Scientist: The target is a circadian clock KaiB family protein, with this sequence: MSNPQAGEEIWVFLLYVAGNSRRSVRANESLRKICDEYLRGRYTIEVIDLLEHPELAAREQIVAIPTLVRQLPLPVRKVIGDLSCEERVLAGLDLALPRCVTVSG

The starting minibinder is: GSSSFFLSKKELEKMFKNYFDEVKNGTTTFGDVEIEDFLEALKLLPPDEAKKISAKEAIKKAKSLEKKPKDFSDVWDIMKDIIDFVYKNQ

Predicted complex (target, then binder):
């Protein structure tokens, strides 16, 4: 069992899709590219197929497919729709630290 | 394939109001969206005893409108019009 590595932050993503549609496959590919570039070795992605688990759509209030959810770090953030525009995805996930990120907070 | 939604207009409004708040406070962001992305999710919602909504007619109406939403307010308005249309015609 690997050490939980108390000092290392792991980002946790859920990607809600419906089957193997072209948009679902593309969203998964886009997400993985972004995570490998900015979070290499520091993320997990669980792909949730709502055709297999339709009850989760209502329970998790998924109103569009695909929907990406960042569960960790808090707060929870979501990106809805196709993930091909990297700039929008990074902004929605708060991943690309803007040059002004040095503002302490 | 089923071509029906099981959703009341009230439940749709409640779900979209929650998302509207999330977009407004920045916790939810639009990628590249189409109205069909939202209709596909609605097909998965559990049945509601209120009314069944034809997914085929809703998608047909969405395509006939030929509107690409610019933000979540657009999505809400377009979806509301589509749902109202389908309710009236079924």
């Amino acid at each position: 069992m690997s050490n939980p590595q108390a000092g290392e932050e792991i980002w946790v993503f859920l990607l809600y899709v419906a089957g193997n549609s072209r948009r679902s496959v593309r969203a998964n590919e886009s997400l993985r590219k972004i995570c490998d570039e900015y979070l290499r070795g520091r993320y997990t992605i669980e792909v949730i197929d709502l055709l297999e688990h339709p009850e989760l759509a209502a329970r998790e209030q998924i109103v569009a497919i695909p929907t990406l959810v960042r569960q960790l770090p808090l707060p929870v953030r979501k990106v809805i729709g196709d993930l091909s525009c990297e700039e929008r995805v990074l902004a929605g996930l708060d991943l690309a630290l803007p040059r002004c990120v040095t503002v302490s907070g | 394939g089923s071509s029906s939604f099981f959703l009341s207009k009230k439940e749709l409004e409640k779900m979209f109001k929650n998302y509207f708040d999330e977009v407004k406070n920045g916790t939810t962001t639009f990628g590249d969206v189409e109205i069909e992305d939202f209709l596909e999710a609605l097909k998965l919602l559990p049945p509601d005893e209120a009314k069944k909504i034809s997914a085929k007619e809703a998608i047909k109406k969405a395509k006939s409108l030929e509107k690409k939403p610019k933000d979540f307010s657009d999505v809400w308005d377009i979806m509301k019009d589509i749902i109202d249309f389908v309710y009236k015609n079924q």

Colleague: All structures and binding outcomes here are computed predictions, not experimental measurements.

Scientist: What do p.Phe5Tyr, p.Met15Gln and p.Ala41Val do to the binder?

Colleague: This mutant ranks worse than the start, which remains our baseline. Originally, binder Met15 in helix 1 lies against target Gln61 and Val63, Ala41 in helix 2 meets target Val63, Ala64 and Ile65, and Phe5 has no stable contact. The mutant cannot be placed reliably, so the cause is unclear.

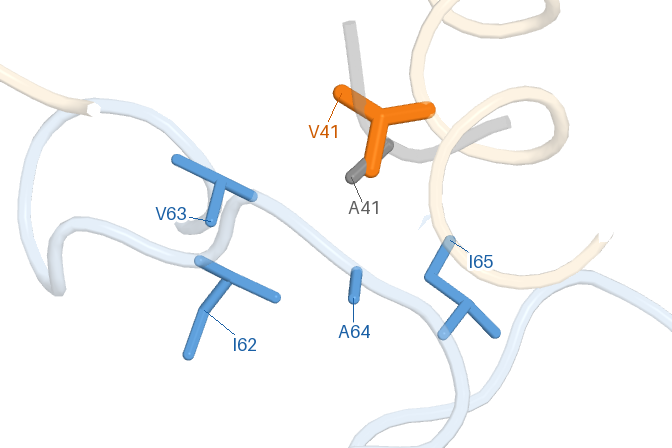
Binder p.Ala41Val beside target Val63, Ala64 and Ile65, with the old side chain gray, the new one orange and target residues blue. Here and below, any dashes link polar atoms that lie close in one sampled model; some don't hold up in repeat predictions, and the text doesn't count them.

Scientist: How about p.Phe5Tyr, p.Thr28Ile, p.Gly31Ala and p.Phe72Tyr?

Colleague: Predicted affinity rises, making this the baseline. On the binder's strand, Ile28 keeps threonine's contacts with target Lys78 and Ile80. Ala31 retains a backbone hydrogen bond to target Ile80, trades one with Arg88 for one with Leu83, and also rests against Leu83. Neither tyrosine steadily touches the target, so the more hydrophobic strand may be responsible, though no replacement is isolated.

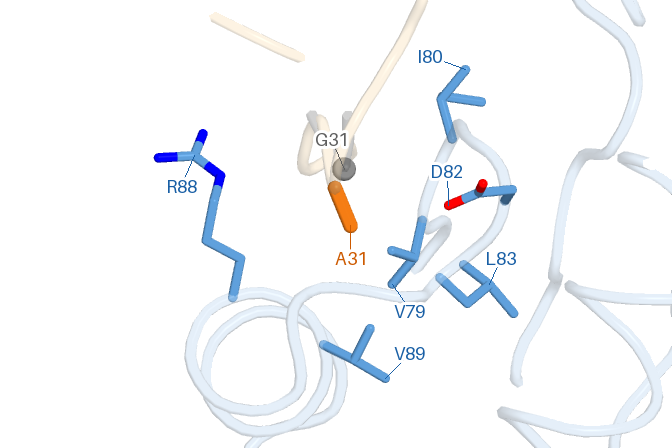
Binder p.Gly31Ala near target Ile80, Leu83 and Arg88.

Scientist: And p.Phe16His with p.Ala31Asn?

Colleague: Computed binding goes down sharply, leaving no dependable pose. Binder Phe16 in helix 1 normally covers target Val63, and Ala31 touches target Leu83. Polar side chains may suit these greasy partners poorly.

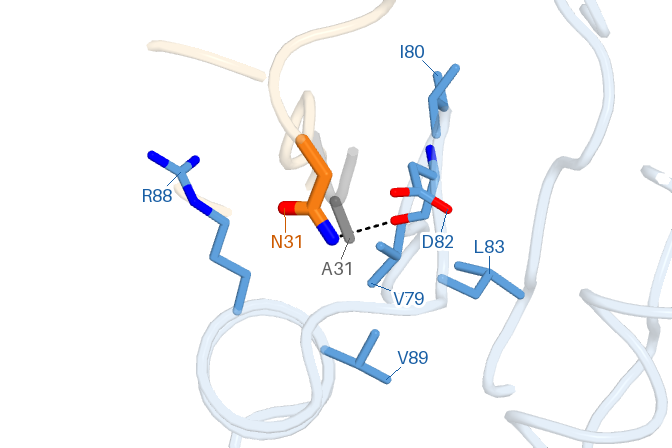
Binder p.Ala31Asn near target Ile80 and Leu83.

Scientist: What follows from p.Phe16Gln, p.Tyr19Gln, p.Glu34Lys and p.Leu45Ile?

Colleague: The mutant ranks far worse, and its placement is uncertain. The glutamines remove aromatic cover from target Val63, while lysine reverses a binder loop charge that pairs with target Arg23. Either could hurt. Binder Leu45 only grazes target Ala57 and Ala58 beforehand.

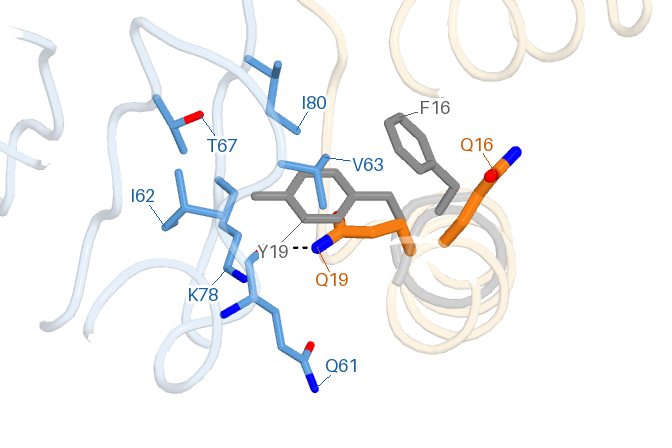
Binder p.Tyr19Gln and p.Phe16Gln with target Val63 and Ile80.

Scientist: What about p.Met15Gln with p.Phe38Leu?

Colleague: The modelled interaction gets much weaker, with no trustworthy arrangement. Binder Phe38 in helix 2 sits on target Val63 and Ala64, and binder Met15 shares Val63. Changing both plausibly thins the hydrophobic cover there.

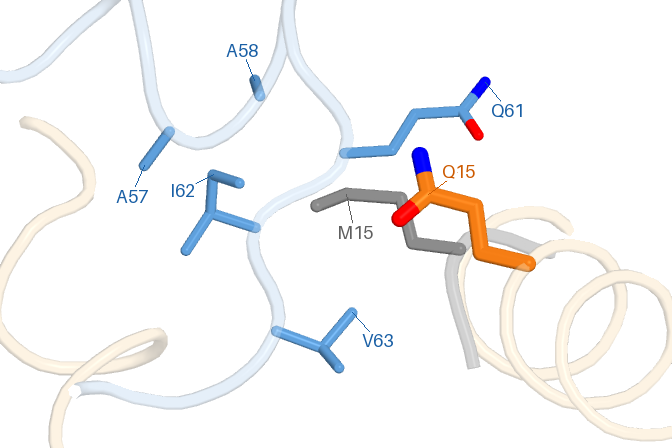
Binder p.Met15Gln beside target Gln61 and Val63.

Scientist: Suppose the replacements are p.Met15Gln, p.Phe30Tyr and p.Asp32Gly?

Colleague: Predicted affinity falls steeply, and the new contacts are unresolved. Besides losing methionine, the binder adds a hydroxyl to the strand ring touching target Ile80 and gives up the loop side chain bonded to target Ser84. Glycine might also loosen that loop.

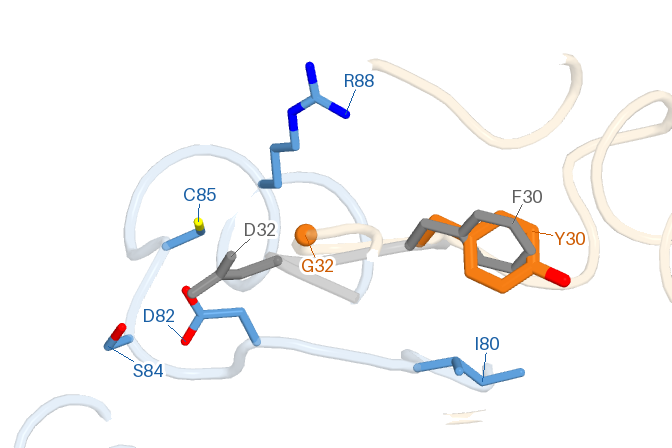
Binder p.Asp32Gly and p.Phe30Tyr near target Ile80, Asp82 and Ser84.

Scientist: How do p.Ala31Tyr, p.Glu34Tyr and p.Phe38Ile fare?

Colleague: They rank far worse, without a credible pose. Binder Tyr31 may be too bulky where alanine meets target Leu83, Tyr34 cannot keep the salt bridge to target Arg23, and Ile38 lacks the ring that covers target Val63 and Ala64.

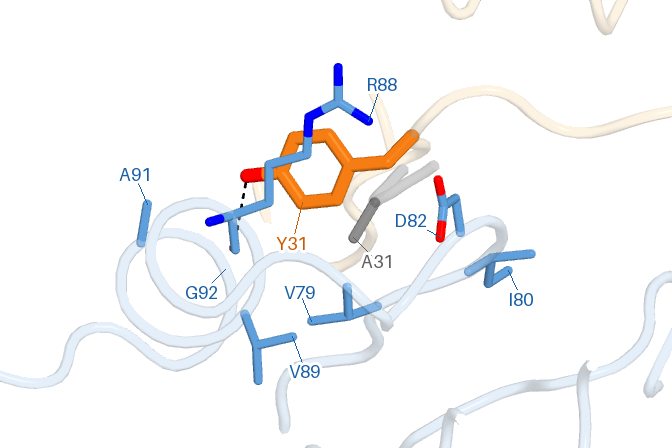
Binder p.Ala31Tyr among target Val79, Ile80 and Arg88.

Scientist: And p.Asp32Leu with p.Glu34Tyr?

Colleague: Computed binding drops a long way, and no clear complex emerges. Removing binder Asp32 should ease repulsion from target Asp82, but these loop replacements also remove the side chains pairing with target Ser84 and Arg23, which may cost more.

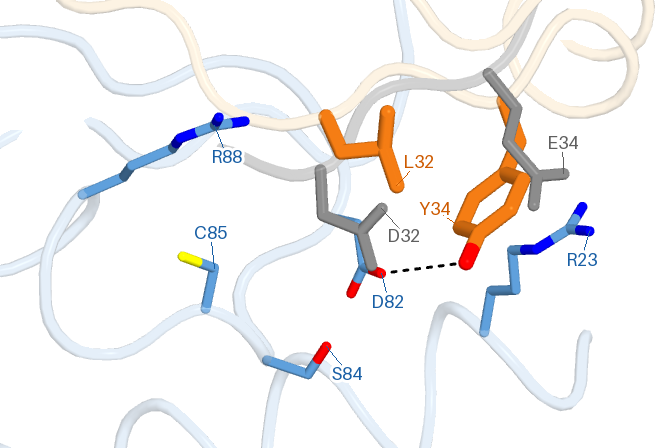
Binder p.Asp32Leu and p.Glu34Tyr near target Arg23, Asp82 and Ser84.

Scientist: What happens with p.Met15Val and p.Ile28Phe?

Colleague: The modelled interaction weakens greatly. Binder Met15 ordinarily meets target Gln61 and Val63, and Ile28 meets target Lys78 and Ile80. Valine is less favorable in helices and phenylalanine might crowd the strand, but without a reliable structure these are guesses.

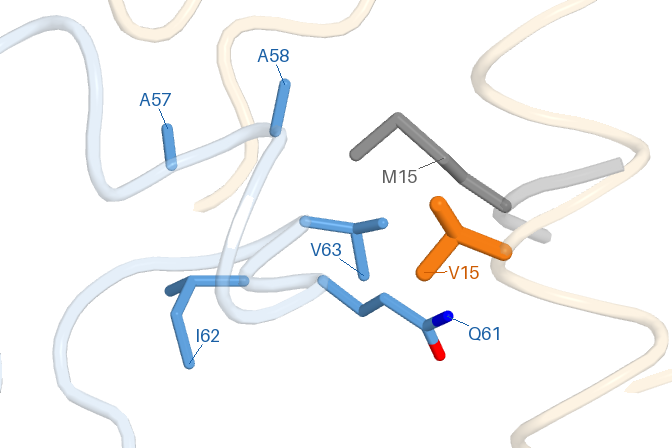
Binder p.Met15Val beside target Gln61 and Val63.

Scientist: Consider p.Asn18Phe, p.Asp32Ser, p.Glu34Trp and p.Lys70Leu.

Colleague: That mutant ranks far worse and has no settled position. In the baseline, binder Asn18 just brushes target Gln61, and Lys70 has no steady partner. Suspicion therefore falls on losing the loop acids that engage target Ser84 and Arg23.

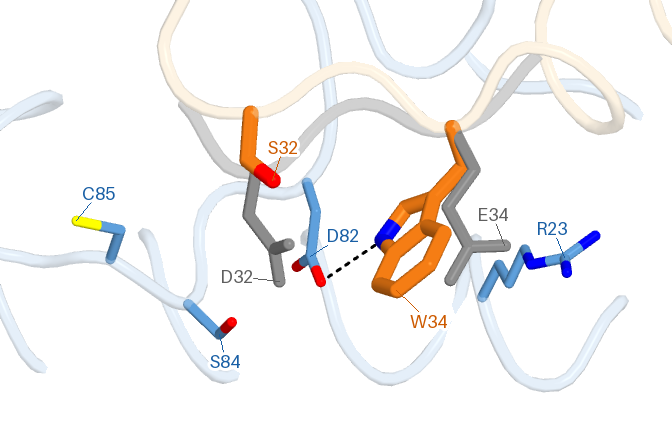
Binder p.Asp32Ser and p.Glu34Trp with target Arg23 and Ser84.

Scientist: What of p.Ile28Met and p.Asp37Phe?

Colleague: Predicted affinity falls heavily, leaving the geometry uncertain. Binder Asp37 in helix 2 forms a salt bridge with target Arg23 and a backbone bond with Ile65. Phenylalanine cannot supply that charge, and flexible methionine may fit target Lys78 and Ile80 less snugly.

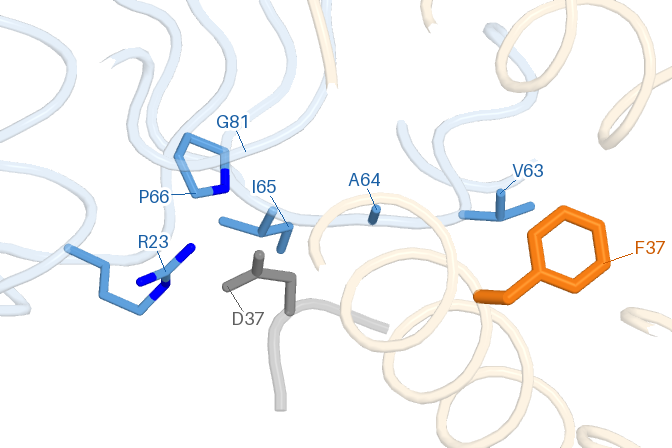
Binder p.Asp37Phe, laid onto the earlier design's pose, near target Arg23 and Ile65.

Scientist: And p.Met15Gln, p.Ile28Met, p.Phe38Ile and p.Ala41Asn together?

Colleague: Computed binding goes far down, with no convincing pose. Binder Met15, Phe38 and Ala41 all converge on target Val63, so reshaping them and adding polarity may disrupt that cluster. The strand replacement beside target Ile80 could contribute too.

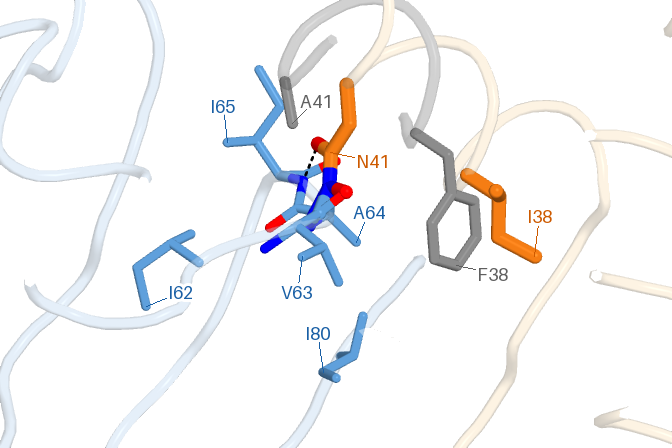
Binder p.Ala41Asn and p.Phe38Ile beside target Val63, Ala64 and Ile65.

Scientist: How does p.Thr27Glu with p.Phe30Leu compare?

Colleague: It ranks better and becomes the baseline. Binder loop residue Glu27 keeps the backbone bond to target Lys78. Leu30 still touches target Ile80 and adds a backbone bond to Arg88. Binder Ala31 leaves target Leu83 to bond with Asp82, while binder Asp32 loses target Ser84. The strand may sit more comfortably, but either replacement could be responsible.

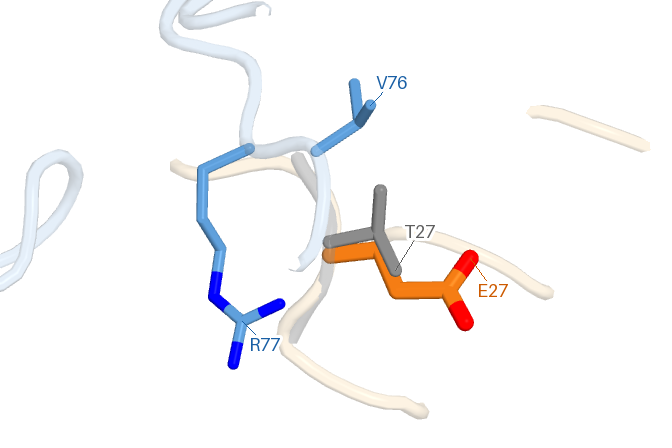
Binder p.Thr27Glu near target Val76 and Arg77.

Scientist: What do p.Glu27Lys and p.Leu44Glu do?

Colleague: The modelled interaction becomes much weaker. Binder Lys27 preserves the backbone bond, although it brings positive charge near target Lys78. In helix 2, Glu44 abandons leucine's contact with target Leu50 and only skims Leu51. Binder Tyr19, Leu30 and Ala41 also lose contacts with target Gln61, Ile80 and Ile65, respectively, suggesting wider loosening.

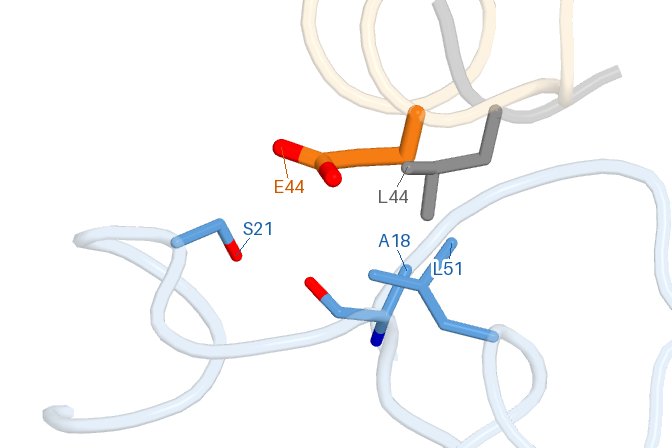
Binder p.Leu44Glu near target Leu51, with the old binder laid onto the new pose.

Scientist: What about p.Met15Gln, p.Tyr19Val and p.Ala41Val?

Colleague: Computed binding goes up, and all three enter the baseline. Binder Val41 keeps alanine's partners and adds target Ile62, while Gly26 regains a backbone bond to target Arg77. Helix 1 touches less: Gln15 retains only target Gln61, and Val19 only target Val63. Gln15 and Val41 also occur in the lower-ranked first mutant, so context seems important. Perhaps shrinking binder Tyr19 lets the helices settle differently.

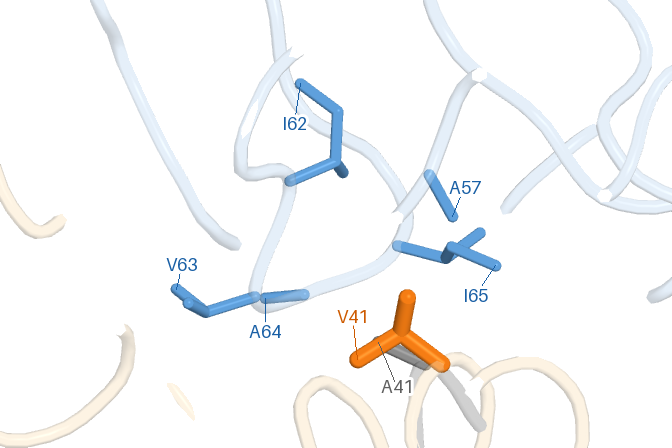
Binder p.Ala41Val with target Ile62, Val63, Ala64 and Ile65.

Scientist: And p.Leu30Tyr, p.Phe38Leu and p.Ser54Leu?

Colleague: Predicted affinity falls sharply. Binder Tyr30 only grazes leucine's partners, target Ile80 and Arg88, and Leu38 scarcely reaches target Val63 and Ala64. Binder Val41 loses target Ile65, while position 54 in helix 3 stays uninvolved. Poorer packing apparently outweighs new hydrogen bonds elsewhere.

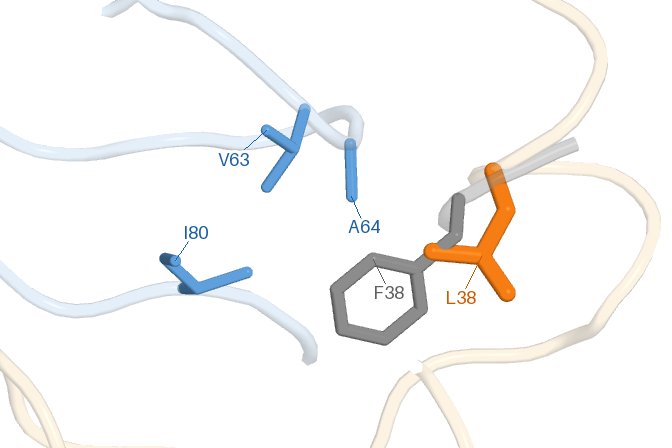
Binder p.Phe38Leu beside target Val63, Ala64 and Ile80.

Scientist: What if p.Leu30Tyr comes with p.Phe6Lys and p.Asp48Thr?

Colleague: The mutant ranks far worse. Binder loop positions 6 and 48 have no stable target contact before or after. Tyr30 again makes only slight contact, Phe38 loses target Ile80, and Val41 loses target Ile62 and Ile65. That points toward tyrosine, though the loop replacements could affect the fold.

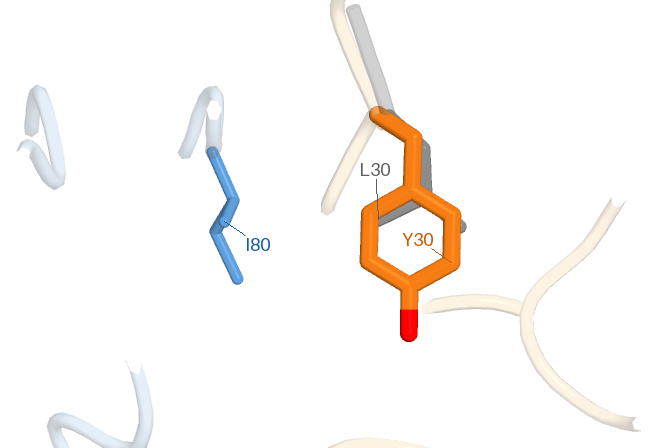
Binder p.Leu30Tyr beside target Ile80.

Scientist: How about p.Gln15Arg, p.Leu30Tyr, p.Asp32Asn and p.Phe38Ile?

Colleague: Computed binding goes down steeply, and the complex is poorly defined. Binder Asn32 removes a like charge near target Asp82, but altered packing around target Ile80 and Val63, or the long arginine by target Gln61, may overwhelm any benefit.

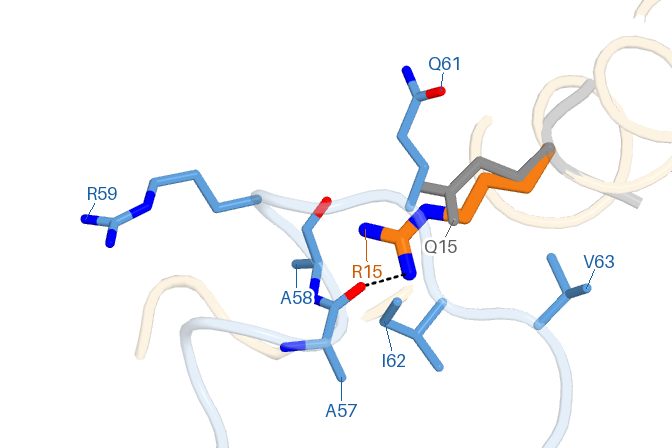
Binder p.Gln15Arg near target Ala58, Arg59 and Gln61.

Scientist: And p.Leu30Met with p.Val41Tyr?

Colleague: The modelled interaction gets weaker. Binder Met30 keeps target Ile80 but loses the backbone bond to Arg88. Tyr41 reaches target Ala57 while giving up Ala64 and Ile65, and binder Gly26 loses its bond to target Arg77. The ring may be too large for valine's place.

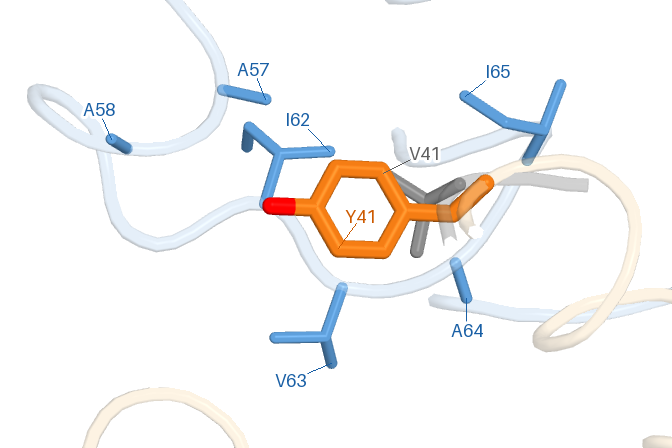
Binder p.Val41Tyr among target Ala57, Ile62, Val63 and Ile65.

Scientist: Which design is best overall?

Colleague: The baseline carrying p.Phe5Tyr, p.Met15Gln, p.Tyr19Val, p.Thr27Glu, p.Thr28Ile, p.Phe30Leu, p.Gly31Ala, p.Ala41Val and p.Phe72Tyr ranks far better than the start, with a confidently predicted interface. Its sequence is: GSSSYFLSKKELEKQFKNVFDEVKNGEITLADVEIEDFLEVLKLLPPDEAKKISAKEAIKKAKSLEKKPKDYSDVWDIMKDIIDFVYKNQ

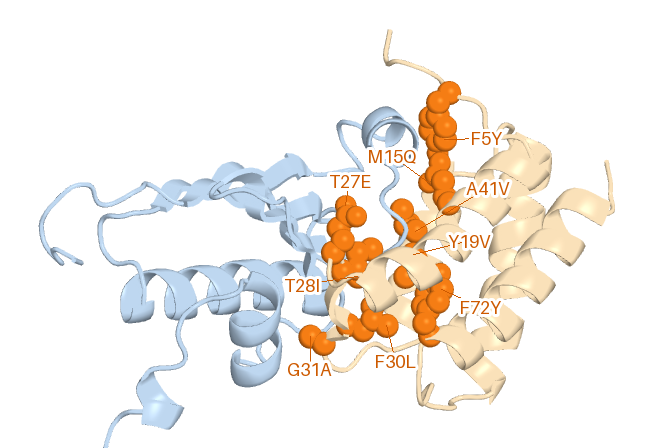
The whole final complex, with the target pale blue, the binder pale orange and side chains that differ from the start as orange spheres.

Scientist: So what does this target want from a binder?

Colleague: The predictions favor backbone pairing from binder Glu27, Thr29 and Ala31 to target Lys78, Ile80 and Asp82, with aliphatic side chains at 28 and 30 and a small one at 31. They favor hydrophobic cover of target Val63 by binder Phe16, Val19, Phe38 and Val41, extended by Leu44 on target Leu50 and Leu45 on target Ala57 and Ala58. Acids at binder 34 and 37 complement target Arg23.

Because replacements come in groups, individual warnings are tentative. Still, the predictions argue against removing those acids, shrinking Phe38, putting polar residues at 16 or 44, or placing tyrosine at 30, 31 or 41.